Biochemist: The target is CopZ, a copper chaperone from Lactococcus.

Target sequence: MEKEKFEIKGMTCDHCVMHVTSALENLEGVKSAKVSLKKNEALVKFDADITPVDQMVLAVKDAGYELVR

Starting minibinder, 81 residues: SSGNIKTGAKIIAEGADSMPPEVLIKATEIILKAIEKGEVKLSKEEMRAIIRSIAKEAQKNEELYKFWIKNQKAFAKALKQ

Predicted complex (target, then binder):
């Protein structure tokens, strides 16, 4: 279980925060995602063996945003 | 046989970038089904390598991403056996 902060680009409102949170928390290996609009960050608790960071990048991209590795 | 499945797993882990996406999907489905039926058991390292290879190739191909999303519970179950 890993806990890591990622920069999130493209968030401009609280609606964006909900989309990014949902995109990450729908991933099987993600336990929680704490998304901050003010910091442009997500603090993610995840099992990297189940959900590699590459898949988090894709899920956030599919939601319309960018997770910086 | 279980030998063929383990060889296929190694090919995916090491060469997914040279496989057509549809071949990669079908090969992975065969492996996941064999694991579910108890016909083969992959180590955590072997399963981790497959998951990472698919995740990397999915960045270049939407169908692989959709395949991974659809099957992520099966991947998680196979990893935990």
């Amino acid at each position: 279980m890993e806990k890591e902060k990622f920069e999130i680009k493209g968030m401009t409102c609280d609606h964006c925060v909900m989309h990014v949170t949902s995109a990450l928390e729908n991933l099987e290996g993600v336990k929680s995602a704490k998304v901050s609009l003010k910091k442009n960050e997500a603090l993610v608790k995840f099992d990297a063996d189940i959900t590699p960071v590459d898949q988090m990048v894709l899920a956030v991209k599919d939601a319309g945003y960018e997770l910086v590795r | 046989s279980s030998g063929n499945i383990k060889t296929g797993a190694k090919i995916i882990a090491e060469g997914a970038d040279s496989m057509p996406p549809e071949v990669l999907i079908k090969a992975t489905e065969i492996i996941l089904k064999a694991i579910e039926k108890g016909e083969v058991k992959l180590s955590k390292e072997e399963m981790r390598a497959i998951i990472r290879s698919i995740a990397k190739e999915a960045q270049k191909n939407e169908e692989l991403y959709k395949f991974w999303i659809k099957n992520q519970k099966a991947f998680a179950k196979a990893l935990k056996q």

Where on the target does it sit?

Structural biologist: On a patch combining nonpolar L27, I50, P52 and L58 with acidic E28, D49, D54 and D62, and polar N26, T51 and Q55. The binder meets it with R48, I51, A55 and Q59 from helix 3, and Y65, W68, Q72, A76 and L79 from helix 4. All structures and changes in binding here are computed, with no measurement to confirm them.

Biochemist: What does L79→Y + K80→R do to the binder?

Structural biologist: Predicted affinity increases greatly, and this design becomes the incumbent. Y79 keeps leucine's packing against the target's D49 and I50 and adds a hydrogen bond to D49. Where K80 only grazed I50, R80 rests on it and forms a salt bridge with the target's E28. Binder I51 also gains contact with I50. Both new side chains can pair with an acid while covering a nonpolar neighbor, but their shares of the gain cannot be separated.

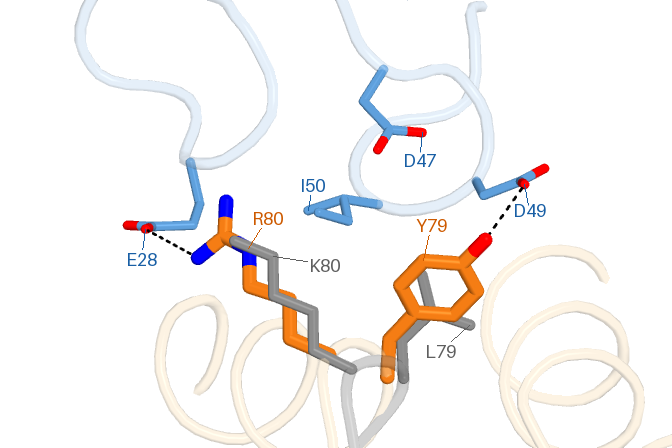
L79→Y + K80→R beside target E28, D47, D49 and I50, with old side chains in gray, new ones in orange and target residues in blue. In every panel, a dashed line is a polar contact in that particular model; the text follows the consensus of the predictions, so the two can differ.

Biochemist: With those in place, how does W68→F fare?

Structural biologist: It scores far below the incumbent. W68, on helix 4, lies against the target's L27 and Q55, and with phenylalanine the complex has no reliable placement. The smaller ring may cover too little of that surface.

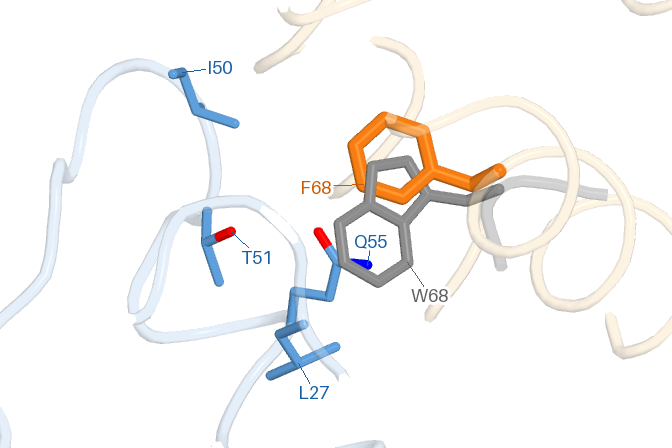
W68→F with target L27, I50, T51 and Q55.

Biochemist: And R48→N + R80→N?

Structural biologist: The modelled interface deteriorates sharply, leaving no dependable pose. The arginines made salt bridges with the target, R48 to D49 and R80 to E28. Short, neutral asparagine can replace neither, though I can't say which loss matters more.

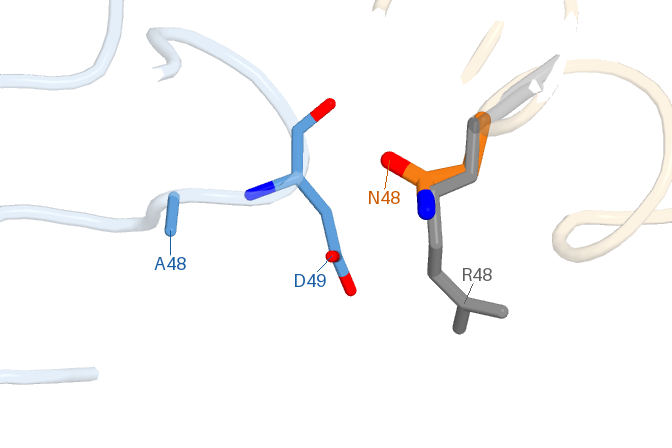
R48→N near target A48 and D49, with the variant laid onto the earlier design's pose.

Biochemist: What about I51→L, in helix 3?

Structural biologist: Predicted affinity is much lower. Isoleucine sits against the target's I50 and P52, whereas the leucine design finds no convincing position. Moving the branch outward may put nonpolar bulk where this target loop cannot accommodate it.

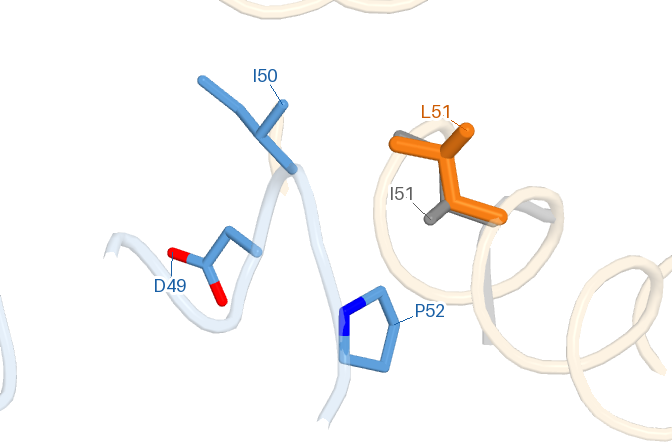
I51→L with target D49, I50 and P52.

Biochemist: How about I69→V?

Structural biologist: It scores about level with the incumbent, which stays. I69, on helix 4, only brushes the target's L27, and valine makes no consistent contact. Binder A76 also loses touch with target I50. Neither contact seems to contribute much.

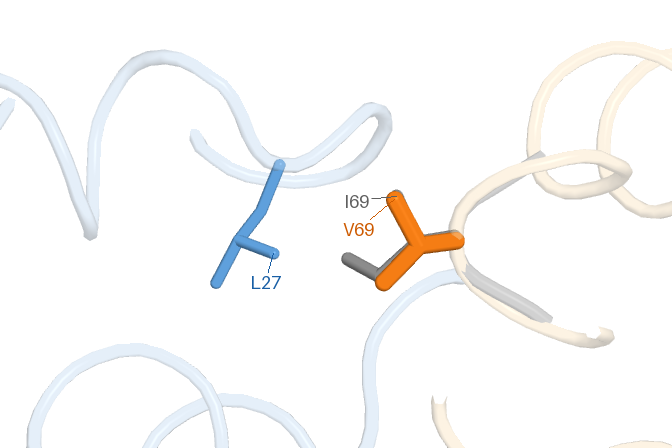
I69→V near target L27.

Biochemist: What happens with W68→K?

Structural biologist: Predicted affinity decreases steeply, and the binder's placement becomes uncertain. A flexible, charged chain replaces the broad ring that covered the target's L27 and Q55. As with phenylalanine, lost packing surface is a plausible cause.

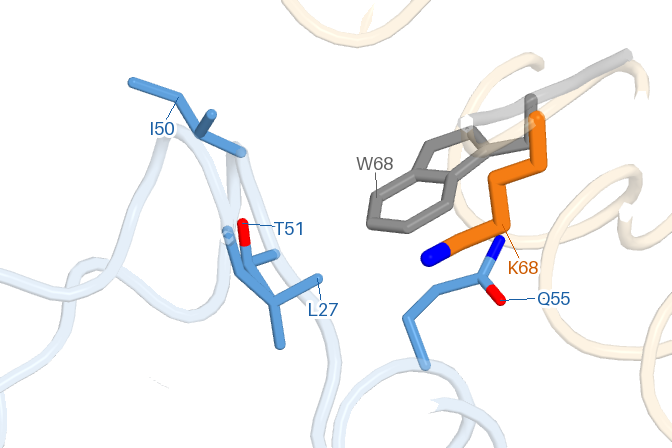
W68→K laid onto the earlier design's pose, with target L27, I50, T51 and Q55.

Biochemist: And A58→S, in helix 3?

Structural biologist: The modelled interface improves, so S58 joins the incumbent. Alanine and serine alike just skim the target's Q55 and L58, and binder Y65 loses its contact with target D62. A small hydroxyl could suit this partly polar edge, but the contacts don't explain the gain.

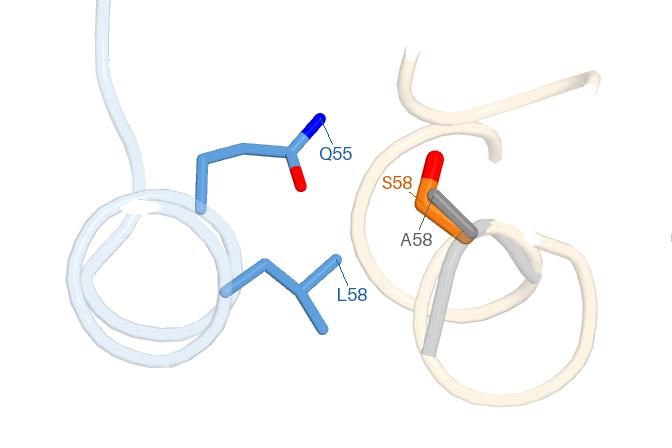
A58→S with target Q55 and L58.

Biochemist: What does W68→F do now that S58 is present?

Structural biologist: It scores below the incumbent, by a smaller margin than before. Here tryptophan touches the target's L27, T51 and Q55, while phenylalanine retains only Q55. Binder Y65 regains target D62, but that does not compensate. The double ring appears necessary to span all three residues.

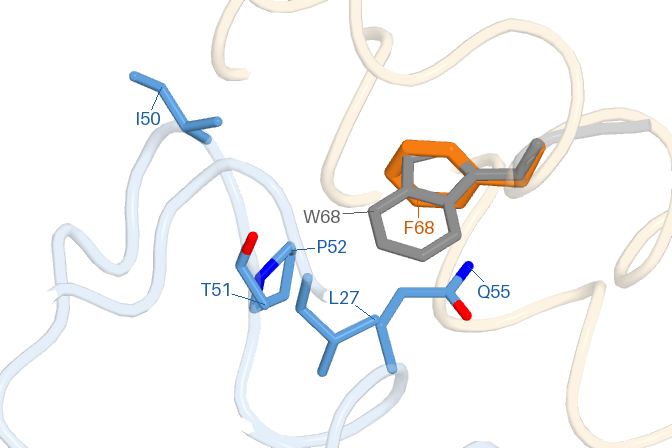
W68→F with target L27, I50, T51, P52 and Q55.

Biochemist: How does I54→V + Y65→D come out?

Structural biologist: Predicted affinity is far lower, with no trustworthy pose. Binder I54 only grazed the target's Q55, while Y65 packed against target L58. Aspartate removes that ring and brings negative charge toward an acidic surface. That makes it a suspect, but the pair does not isolate it.

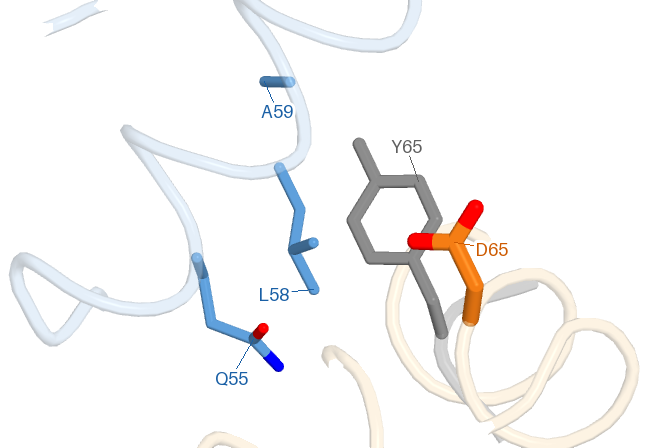
Y65→D laid onto the earlier design's pose, with target Q55, L58 and A59.

Biochemist: And A55→M?

Structural biologist: The modelled interface deteriorates badly. The binder's A55 nestles against the target's P52 and Q55, and the methionine design has no well-defined placement. Helix 3 probably lies too close to the target here to admit a long side chain.

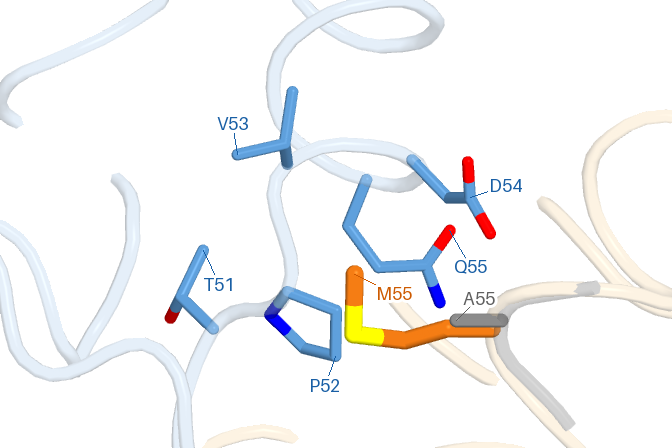
A55→M laid onto the earlier design's pose, with target T51, P52, V53, D54 and Q55.

Biochemist: What about I54→S by itself?

Structural biologist: Predicted affinity decreases. The binder's faint contact with target Q55 disappears, and Y65 picks up target D62. Those shifts explain little. Isoleucine may instead support the binder's own helix packing, which a small polar residue would do less well.

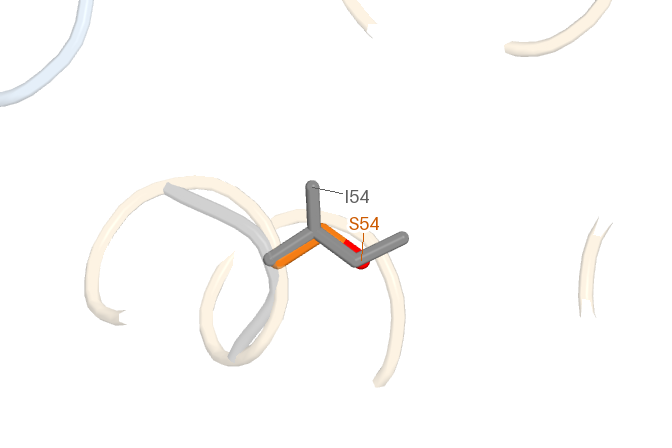
I54→S, with no target residue close enough to be drawn.

Biochemist: What does K73→H give?

Structural biologist: Predicted affinity is essentially unchanged, and the incumbent keeps K73. The lysine's salt bridge from helix 4 to the target's E28 becomes a hydrogen bond from histidine. Either polar partner seems adequate, perhaps because binder R80 already supplies a countercharge.

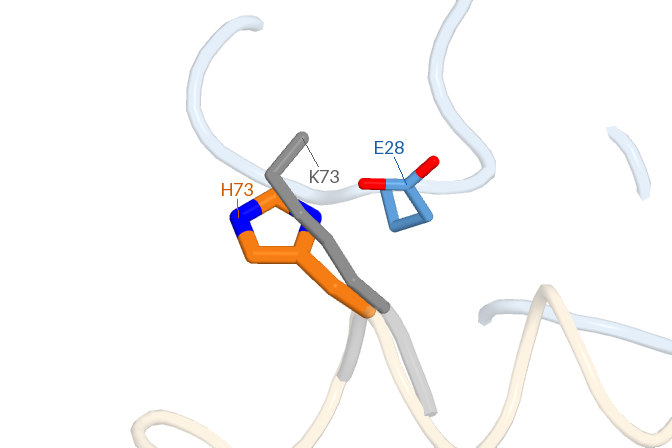
K73→H with target E28.

Biochemist: And R48→E?

Structural biologist: That design scores far below the incumbent and has no reliable pose. Arginine both lay against the target's D49 and paired with its charge. Glutamate would set one acid against another, and this single edit suggests that position 48 matters in its own right.

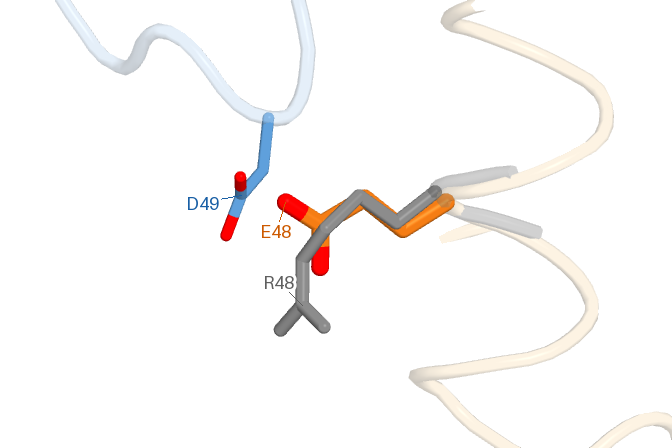
R48→E laid onto the earlier design's pose, with target D49.

Biochemist: How does R48→M + A55→V do?

Structural biologist: Predicted affinity is much lower, and the placement is unresolved. Methionine has length but no charge for the salt bridge to target D49. Valine adds branching where alanine fitted against target P52 and Q55. Either could be responsible, given the earlier single edits at these positions.

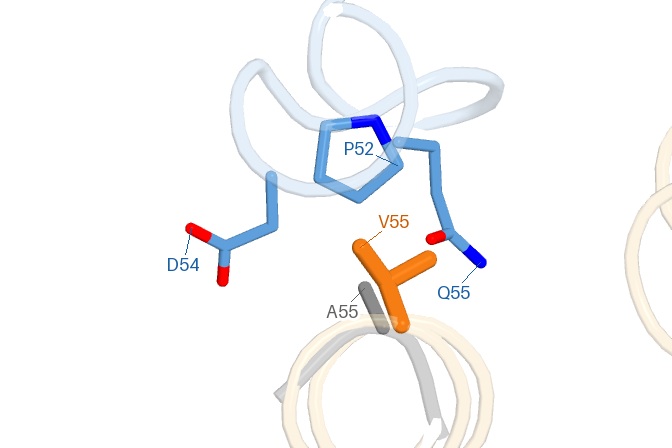
A55→V laid onto the earlier design's pose, with target P52, D54 and Q55.

Biochemist: What about A76→H?

Structural biologist: The modelled interface deteriorates severely. A76 holds its methyl group against the target's E28, and with histidine no credible pose emerges. A ring likely crowds the gap between helix 4 and the target's loops.

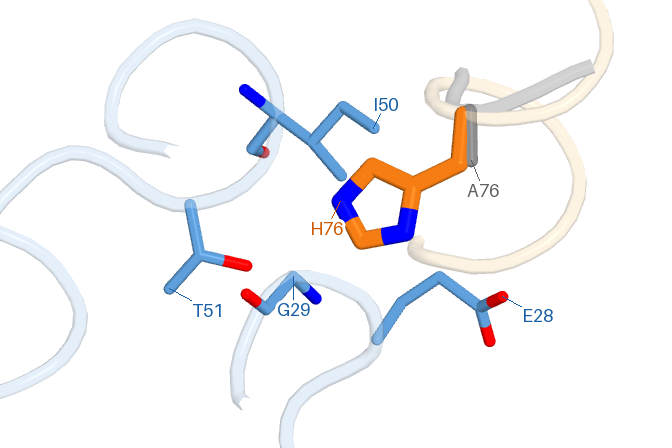
A76→H laid onto the earlier design's pose, with target E28, G29, I50 and T51.

Biochemist: And Q72→N?

Structural biologist: Predicted affinity decreases greatly. Both amides hydrogen-bond to the target backbone at N26 and E28, and both pack against E28, but asparagine loses contact with target L27. Glutamine's extra methylene seems to let it make the bonds and cover the leucine together, although that is a small visible difference for so large a drop.

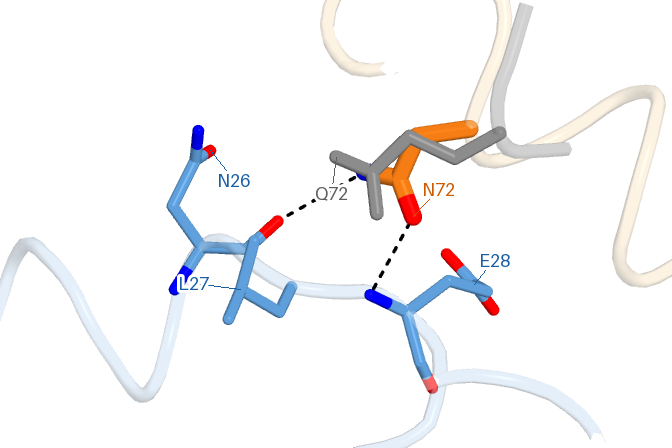
Q72→N with target N26, L27 and E28.

Biochemist: What happens with I51→N?

Structural biologist: It scores above the incumbent and takes its place. Isoleucine was by now packing only against the target's P52. Asparagine keeps that contact and adds hydrogen bonds to the target backbone at D49 and I50. Set beside the leucine result, this suggests the loop rewards a compact side chain that can satisfy its backbone polar groups.

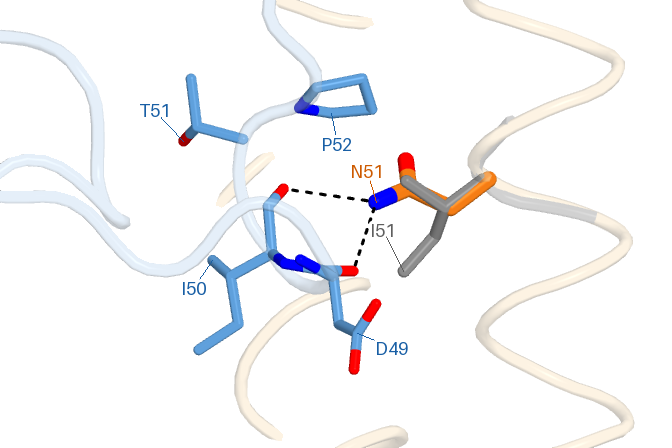
I51→N with target D49, I50, T51 and P52.

Biochemist: Which design is best overall?

Structural biologist: That one, carrying I51→N + A58→S + L79→Y + K80→R. Its predicted affinity is far higher than the starting design's, and its interface is modelled with confidence.

Final sequence: SSGNIKTGAKIIAEGADSMPPEVLIKATEIILKAIEKGEVKLSKEEMRAINRSIAKESQKNEELYKFWIKNQKAFAKAYRQ

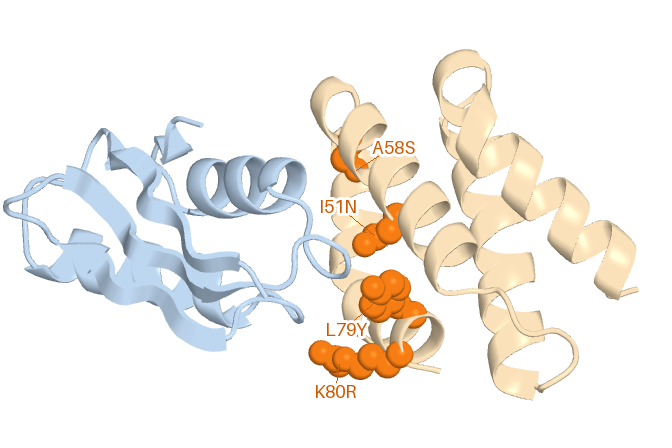
The whole final complex, with the target in pale blue, the binder in pale orange and side chains that differ from the start as orange spheres.

Biochemist: So what does this target want from a binder?

Structural biologist: The predictions favor positive charge and hydrogen-bond donors around its acidic loops. Binder R48, R52 and Y79 engage target D49, while R80 pairs with target E28, though R52 is untested and Y79 and R80 were introduced together. They also favor amides of the right length against the target backbone: asparagine at binder position 51 and glutamine at 72.

For packing, they favor the binder's broad W68 across target L27, T51 and Q55, with Y65 and Q59 beside target L58 and small alanines at binder positions 55 and 76. Within the binder, serine is preferred at 58 and isoleucine at 54, for less clear reasons, while 69 and 73 tolerate the substitutions tried.

Binder E62 sits near target D62, a like-charge pairing whose cost is unknown. What the predictions argue against in the binder is an acid at 48, leucine at 51, added bulk at 55 or 76, a shorter amide at 72, and giving up the tryptophan at 68.